# Reshaping a minibinder for a phage tail assembly chaperone

The surface covered by this binder is mostly helical: a patch of methionines and aromatic side chains, bordered by charged residues and loops. It belongs to a tail assembly chaperone from an unclassified Caudoviricetes phage, and the sequence used may represent only one domain.

Target: MSLYKNFGTNAELESKGIELEYGLNDDGSVIKFTIARSAKSNKKYQKAMETTFKPYRRQMQLNTMPEETASRLMLEVFVTTILKGWENVQDEAGNDLAFNKDNAMKLLTDLPELFDDLQEKAGNVANFRDETLEEDAKN

Starting design, a 94-residue minibinder: GKLVRYILELVDDLIKFVKQGGNPAEIKFLALFLQAMMLASRSFDEKKTAKFAQKFLKALKKGDKKKMIKILKKEKKVVKKALKEAIAEGRPDD

Predicted structure:
Amino acid sequence: MSLYKNFGTNAELESKGIELEYGLNDDGSVIKFTIARSAKSNKKYQKAMETTFKPYRRQMQLNTMPEETASRLMLEVFVTTILKGWENVQDEAGNDLAFNKDNAMKLLTDLPELFDDLQEKAGNVANFRDETLEEDAKN
Amino acid sequence: GKLVRYILELVDDLIKFVKQGGNPAEIKFLALFLQAMMLASRSFDEKKTAKFAQKFLKALKKGDKKKMIKILKKEKKVVKKALKEAIAEGRPDD
């Protein structure tokens, strides 16, 4: 087993992210989202969380932070540091929706259960493991 | 241990916030921030930290206040142990 197989696969998955399939459009195309980890190796995410939280620390300590503000800040951090891309995402009219920050913010604000699922997947270490490396370790 | 002590304060804040019935989005934001701070510290295992966050967020999604508090109290013990170890090993700014 080479160093690149053992370590490169994990680093490559964390760098490129993983593709998640979210079913089919009416035209049969597969809906896909590509996400990175909310993990120790994701320094951009860690910095963004610290920077975003810092101005609101007092409001949170006083229990005065509006629910909408908390949700928006979490989504902004996710879109800028976890969400890497998508394929075959369509608007309500069935037109392709380009991957960019404004479209991602709108989509995931409109579909909060989709956002919750993507966010959960980004935090699950098992989604970013190489199953081959794990099975070899058992042998 | 400055970072580990800050993390302990965040755990205490989150316990208090859950007990007071804080809104779910604000609880989630604080929990994710706590996880990010734990991941920034070398005193905490990444896999165990991810599992803690996963269990807590599942309890939050179900609105299970008692389970949320139980998970946080268990994690508080982990953080206290980490703080004692950071002090004993002379890691002031971890």
């Amino acid at each position: 087993m080479s160093l690149y197989k053992n370590f490169g696969t994990n680093a490559e998955l964390e760098s490129k992210g993983i593709e998640l399939e979210y079913g089919l459009n009416d035209d049969g195309s597969v809906i896909k989202f590509t996400i990175a980890r909310s993990a120790k190796s994701n320094k951009k995410y860690q910095k963004a969380m610290e920077t975003t939280f810092k101005p609101y620390r007092r409001q949170m300590q006083l229990n005065t932070m509006p629910e909408e503000t908390a949700s928006r800040l979490m989504l902004e951090v996710f879109v800028t540091t976890i969400l890497k891309g998508w394929e075959n995402v369509q608007d309500e009219a069935g037109n392709d929706l380009a991957f960019n920050k404004d479209n991602a913010m709108k989509l995931l604000t409109d579909l909060p259960e989709l956002f919750d699922d993507l966010q959960e997947k980004a935090g699950n270490v098992a989604n970013f493991r190489d199953e081959t490396l794990e099975e070899d370790a058992k042998n | 241990g400055k970072l580990v002590r800050y993390i302990l304060e965040l755990v205490d804040d989150l316990i208090k916030f859950v007990k007071q019935g804080g809104n779910p989005a604000e609880i989630k934001f604080l929990a994710l921030f706590l996880q990010a701070m734990m991941l920034a510290s070398r005193s905490f295992d990444e896999k165990k930290t991810a599992k803690f966050a996963q269990k807590f967020l599942k309890a939050l999604k179900k609105g299970d206040k008692k389970k949320m508090i139980k998970i946080l109290k268990k994690e508080k013990k982990v953080v206290k142990k980490a703080l004692k170890e950071a002090i004993a090993e002379g890691r002031p700014d971890d």

All structures and binding outcomes here were computed, not measured. A script chose the substitutions, and each candidate was compared with the template, meaning the best design up to that point.

## F to P at position 33 and R to H at position 42

With this pair adopted, the binder was predicted to hold the target far more loosely, and it was not carried forward. F33, in the binder's second helix, had rested against target M49 and F53, while R42, in a loop, only grazed target K40. The candidate could not be placed reliably on the target. Proline both removes the ring and disrupts helices, making it the likelier culprit, but neither substitution was tested alone.

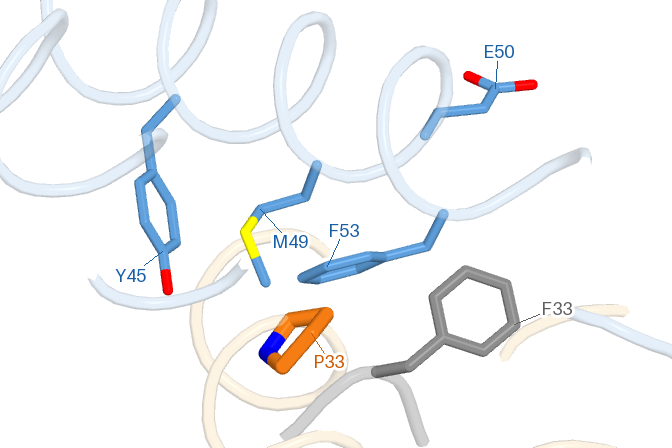
F to P at position 33 near target Y45, M49, E50 and F53, with the old side chain gray, the new one orange and target residues blue. Here and below, any dashes link polar atoms that lie close in one sampled model; a bond that most other predictions lack is treated as absent in the text.

## A to G at position 25

This substitution was expected to weaken binding severely, and the template stayed. A25, in the second helix, had touched target E67; with glycine, no dependable binding arrangement emerged. Losing the methyl group and making the helix more flexible may both have contributed.

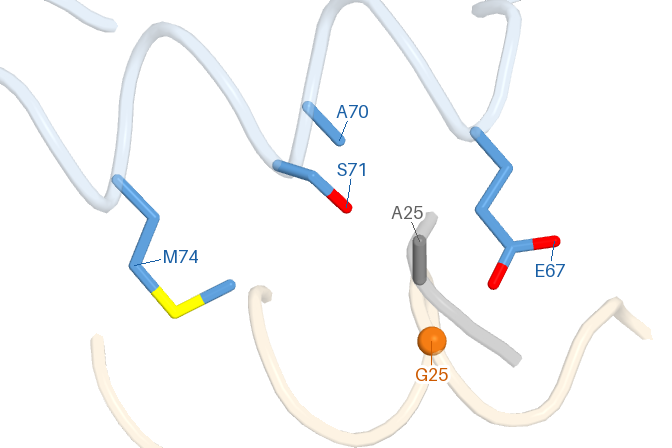
A to G at position 25, beside target E67, A70, S71 and M74.

## L to F at position 30

Once this substitution was made, the predicted interaction strengthened, and the candidate became the template. In the second helix, leucine had lain against target M60, whereas phenylalanine met target F53. Pairing aromatic rings plausibly suited this oily patch. Binder F33 also gained target E50, although binder Y6 and E9 let go of target R57, and binder E26 lost its hydrogen bond to the backbone of target M65.

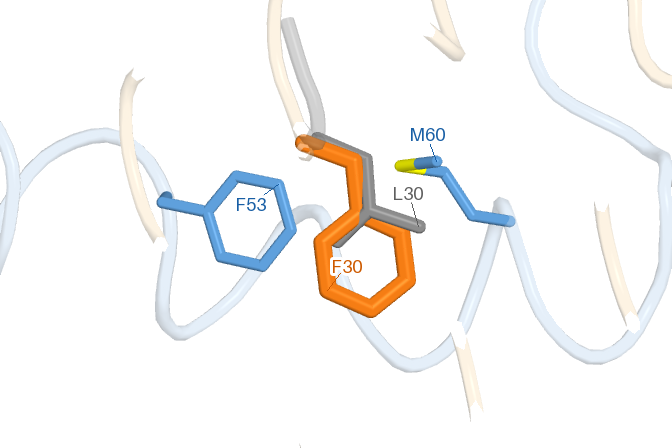
L to F at position 30, with target F53 and M60.

## F to L at position 17

Carrying leucine here, the binder was predicted to engage the target more readily, so the substitution was kept. In the template, this first-helix phenylalanine touched target M60; leucine lay against target N63 instead. Binder Y6 and E9 recovered their contacts with target R57, and binder D13 reached target Q61. The smaller side chain may have let the whole helix settle closer.

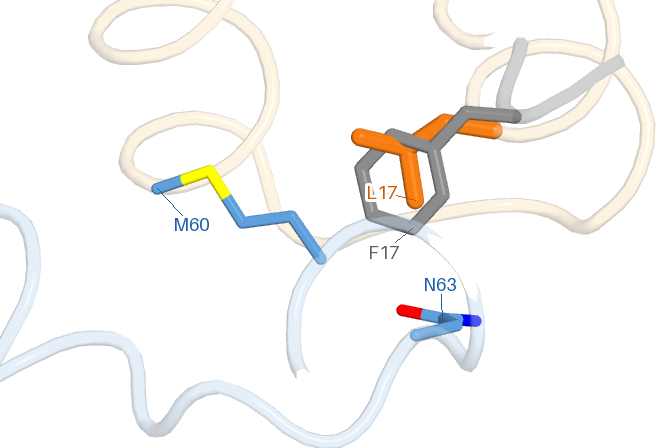
F to L at position 17, with target M60 and N63.

## F to I at position 29

Isoleucine appeared to leave predicted affinity lower and was dropped. F29, in the second helix, had nestled among target M49, T52, F53, M60, M65, A70, L73 and M74. Isoleucine kept only F53, A70 and M74, suggesting that a shorter, branched side chain underfilled the pocket. New contacts from binder Y6 and L10 evidently did not compensate.

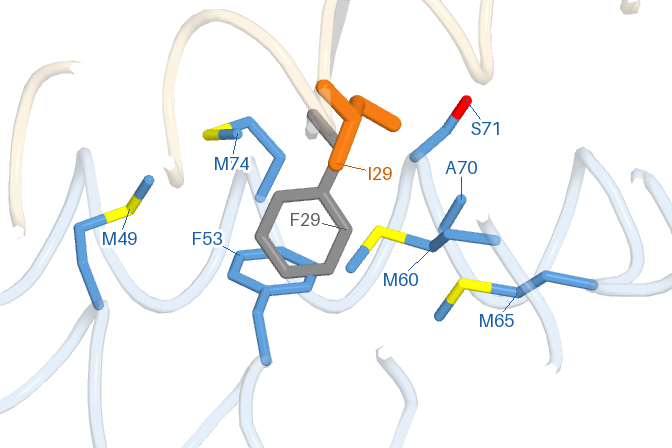
F to I at position 29, among target M49, F53, M60, M65, A70, S71 and M74.

## A to Y at position 36

With tyrosine in place, the modelled binder held on far more loosely, and alanine was retained. A36, further along the second helix, had sat against target M49. Tyrosine met target Q46 instead, and the backbones of binder S41 and F44 lost their hydrogen bonds to target K40. The bulky ring probably pried the adjoining loop away.

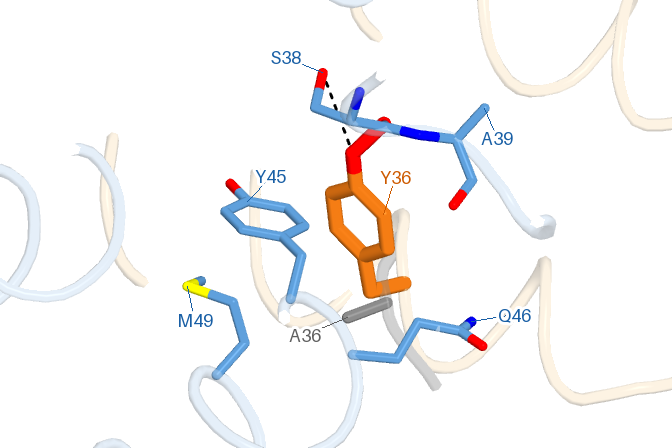
A to Y at position 36, near target S38, A39, Y45, Q46 and M49.

## Y to E at position 6

Glutamate was expected to leave binding about the same and was not adopted. In the first helix, tyrosine had leaned on target R57, while glutamate formed salt bridges with target K54 and R57. The charges matched, but exposed salt bridges compete with water and may have only offset the lost packing.

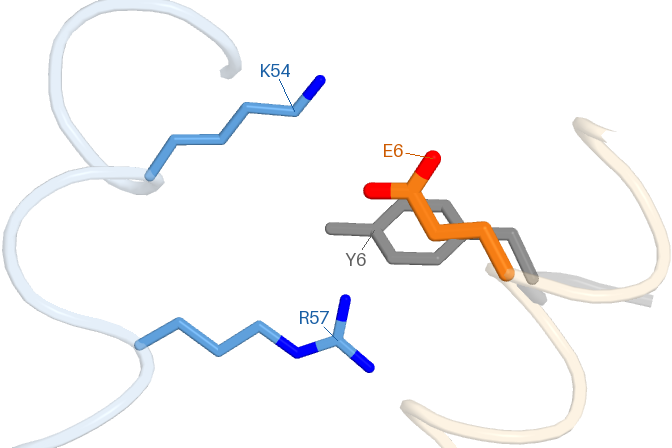
Y to E at position 6, with target K54 and R57.

## F to W at position 29

Once tryptophan was introduced, the predicted interaction was badly undermined, leaving the template unchanged. The larger ring kept all of phenylalanine's pocket partners and added target Y56, while binder Y6 lost target R57. Those contacts hardly explain so large a decline, though crowding is a possibility.

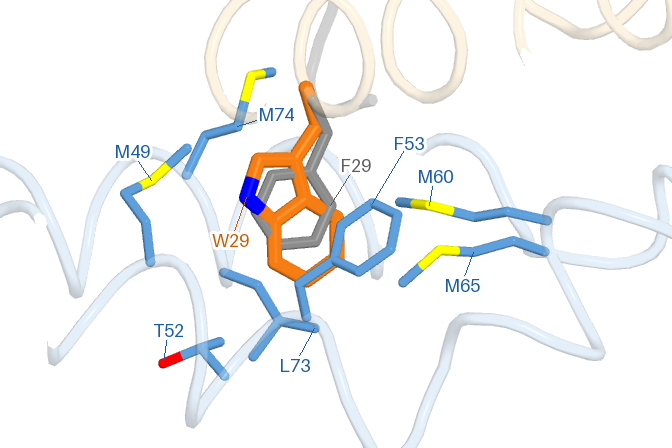
F to W at position 29, among target M49, T52, F53, M60, M65, L73 and M74.

## L to A at position 32

With alanine here, the binder was predicted to bind less readily, so leucine stayed. In the second helix, L32 had only brushed target Y45, M49, M74 and Q119. Alanine contacted M74, but binder F29 lost target A70 and binder F44 lost its backbone hydrogen bond to target K40. Leucine may have acted as a spacer that kept its neighbours seated.

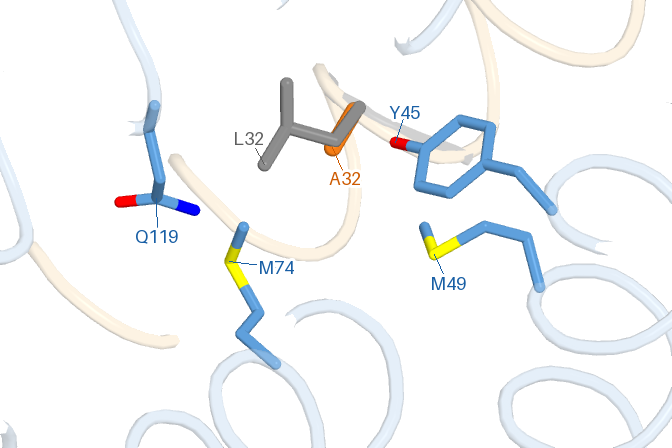
L to A at position 32, near target Y45, M49, M74 and Q119.

## E to A at position 26 and Q to H at position 35

Together, these second-helix substitutions appeared to raise predicted affinity, and both entered the template. E26 had contacted target M60, N63 and M65, hydrogen bonding to the M65 backbone; alanine simply rested on the methionines. Q35 had no consistent partner, and histidine just skimmed target S38.

Elsewhere, binder L10 reached target R57, binder L39 reached target Q46, and the backbone of binder Q20 hydrogen bonded to target N63. Removing a charge from oily surroundings could have helped, but neither substitution can be credited alone.

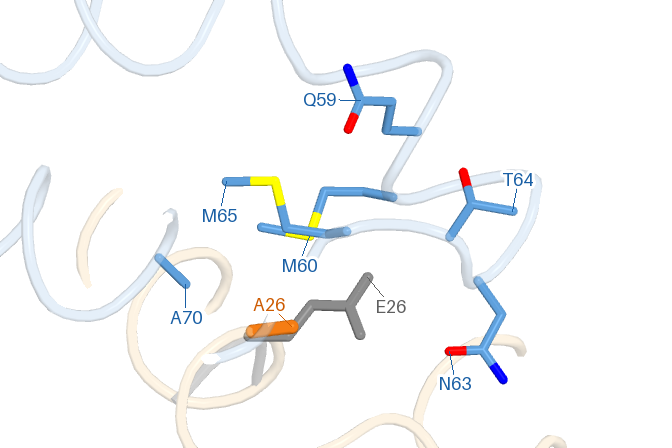
E to A at position 26, near target Q59, M60, N63, T64, M65 and A70.

## F to M at position 30

The methionine variant was predicted to bind much as before, and phenylalanine was retained. Both side chains lay against target F53 and M60, although binder L10 lost target R57 in the variant. Since methionine matched phenylalanine, the earlier gain over leucine probably reflected hydrophobic reach to F53 more than aromatic pairing.

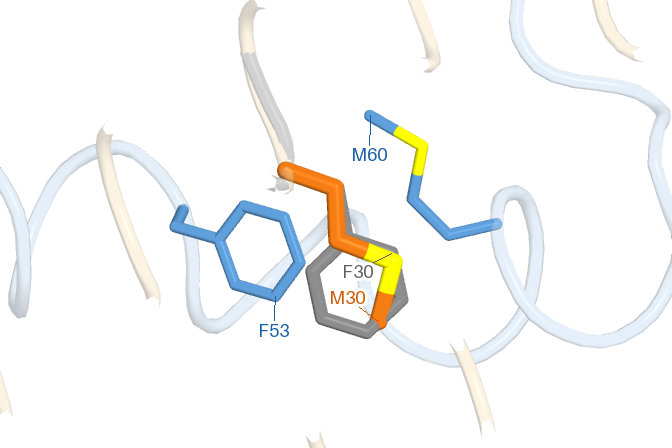
F to M at position 30, with target F53 and M60.

## R to L at position 42

Leucine was expected to make little difference to binding and was not kept. The loop arginine had grazed target K40, while leucine found no regular partner. Binder L10 and D13 lost packing against target R57 and Q61 without evident cost. This tolerance further implicated proline in the first candidate, although histidine itself remained untested alone.

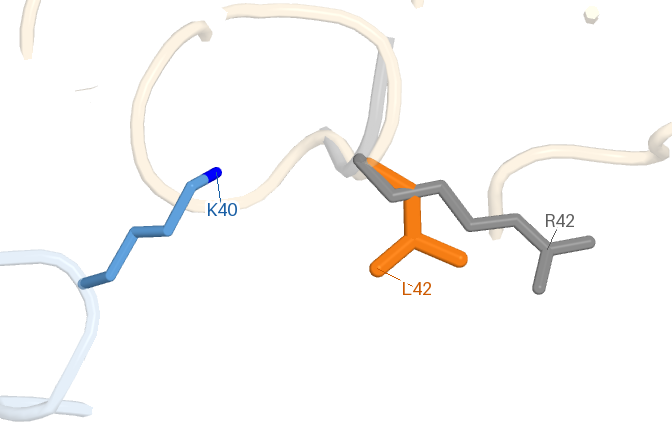
R to L at position 42, near target K40.

## K to R at position 47

After this substitution, the predicted interaction was roughly preserved, and the template stood. In the third helix, lysine had made glancing contact with target E135, and arginine did likewise with target V125. Binder E46 lost its salt bridge to target R37, apparently a dispensable link in this candidate.

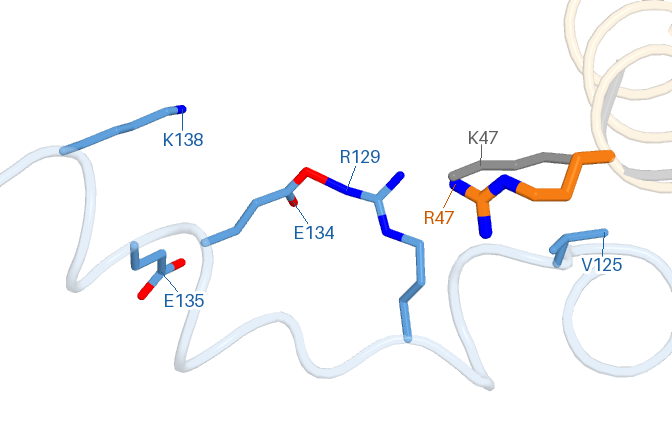
K to R at position 47, near target V125, R129, E134, E135 and K138.

## F to W at position 29, on the current template

Given tryptophan, the binder was predicted to bind less readily, though the drop was smaller than before, and phenylalanine stayed. The ring again added target Y56, but this time lost target M49, while binder Q20 lost its backbone hydrogen bond to target N63. Both attempts suggested that phenylalanine already filled the pocket well.

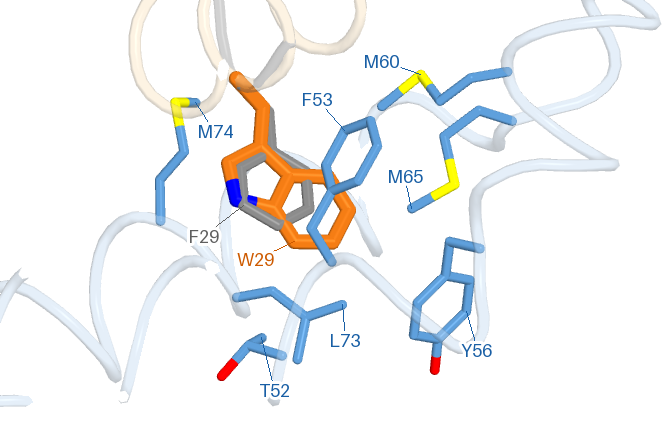
F to W at position 29, among target T52, F53, Y56, M60, M65, L73 and M74.

## E to T at position 9

Threonine seemed to leave predicted affinity where it was and was not adopted. The first-helix glutamate's salt bridge with target R57 became a hydrogen bond. Binder D13 also paired with that arginine in the template, perhaps making the charge at position 9 redundant.

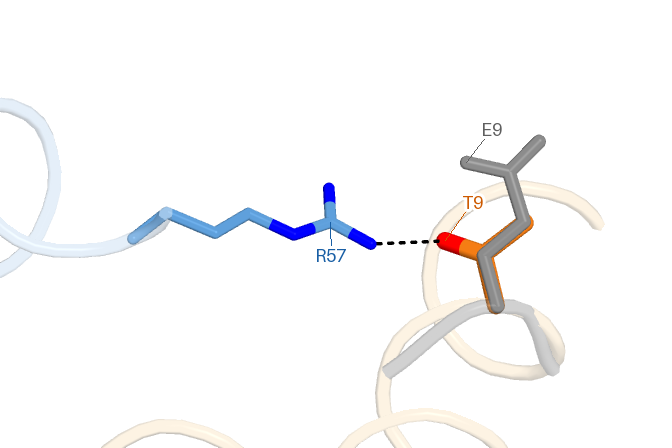
E to T at position 9, with target R57.

## E to S at position 9

With serine, the binder was predicted to hold the target about as tightly as before, so glutamate remained. Like threonine, serine replaced the salt bridge with a hydrogen bond to target R57. A small hydroxyl side chain apparently sufficed.

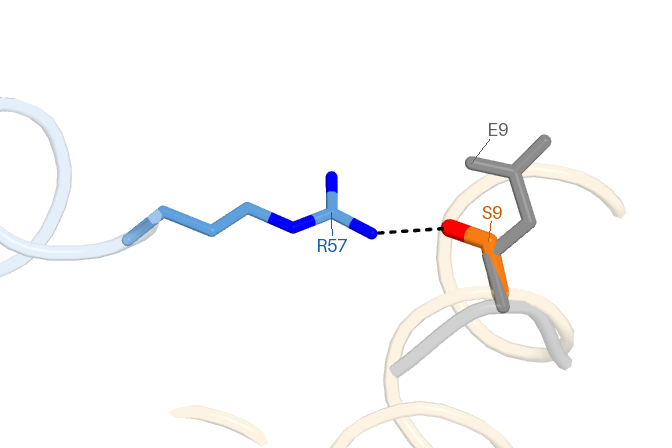
E to S at position 9, with target R57.

## D to Y at position 13 and A to Y at position 25

This pair was expected to weaken binding and was set aside. In the first helix, Y13 still touched target Q61 but lacked aspartate's hydrogen bond to it and salt bridge to target R57. Y25 kept alanine's contact with target E67 and added target M74. Binder E9 and L10 also lost target R57, and binder Q20 lost target N63. A loosened polar network is a plausible cause, but either tyrosine could have been responsible.

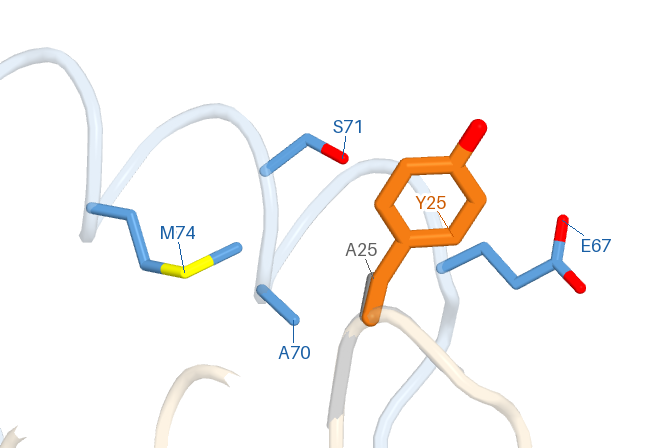
A to Y at position 25, beside target E67, A70, S71 and M74.

## The resulting design

The best design overall combined L to F at position 30, F to L at position 17, E to A at position 26 and Q to H at position 35. It was predicted to bind far better than the starting design, with a confidently modelled interface.

Final design: GKLVRYILELVDDLIKLVKQGGNPAAIKFFALFLHAMMLASRSFDEKKTAKFAQKFLKALKKGDKKKMIKILKKEKKVVKKALKEAIAEGRPDD

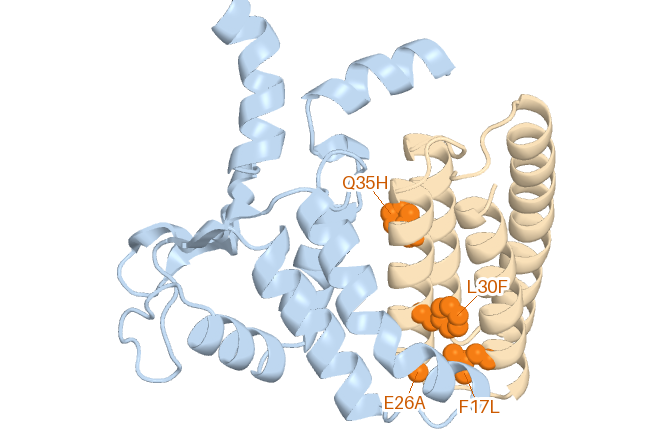
The final complex, with the target pale blue, the binder pale orange and the side chains that differ from the start as orange spheres.

## What this target wants

The predictions favor a binder whose second helix fits closely into the hydrophobic patch around target M49, F53, M60, M65 and M74. Binder position 29 is central and prefers phenylalanine to either isoleucine or tryptophan. Position 30 favors phenylalanine or methionine reaching target F53, supported by leucine at 32 and probably phenylalanine at 33. Alanine suits the close approaches at 25 and 36, while A26 and H35 are supported only as a pair.

At the edges, the models favor leucine at binder position 17 and retain polar links from binder D13 to target R57 and Q61, and from the binder's loop backbone to target K40. Binder positions 6, 9, 42 and 47 tolerated the alternatives tried. The predictions argue against resizing position 29, trimming 32, placing glycine at 25 or bulk at 36, installing tyrosines at both 13 and 25 and, most likely, putting proline in the second helix.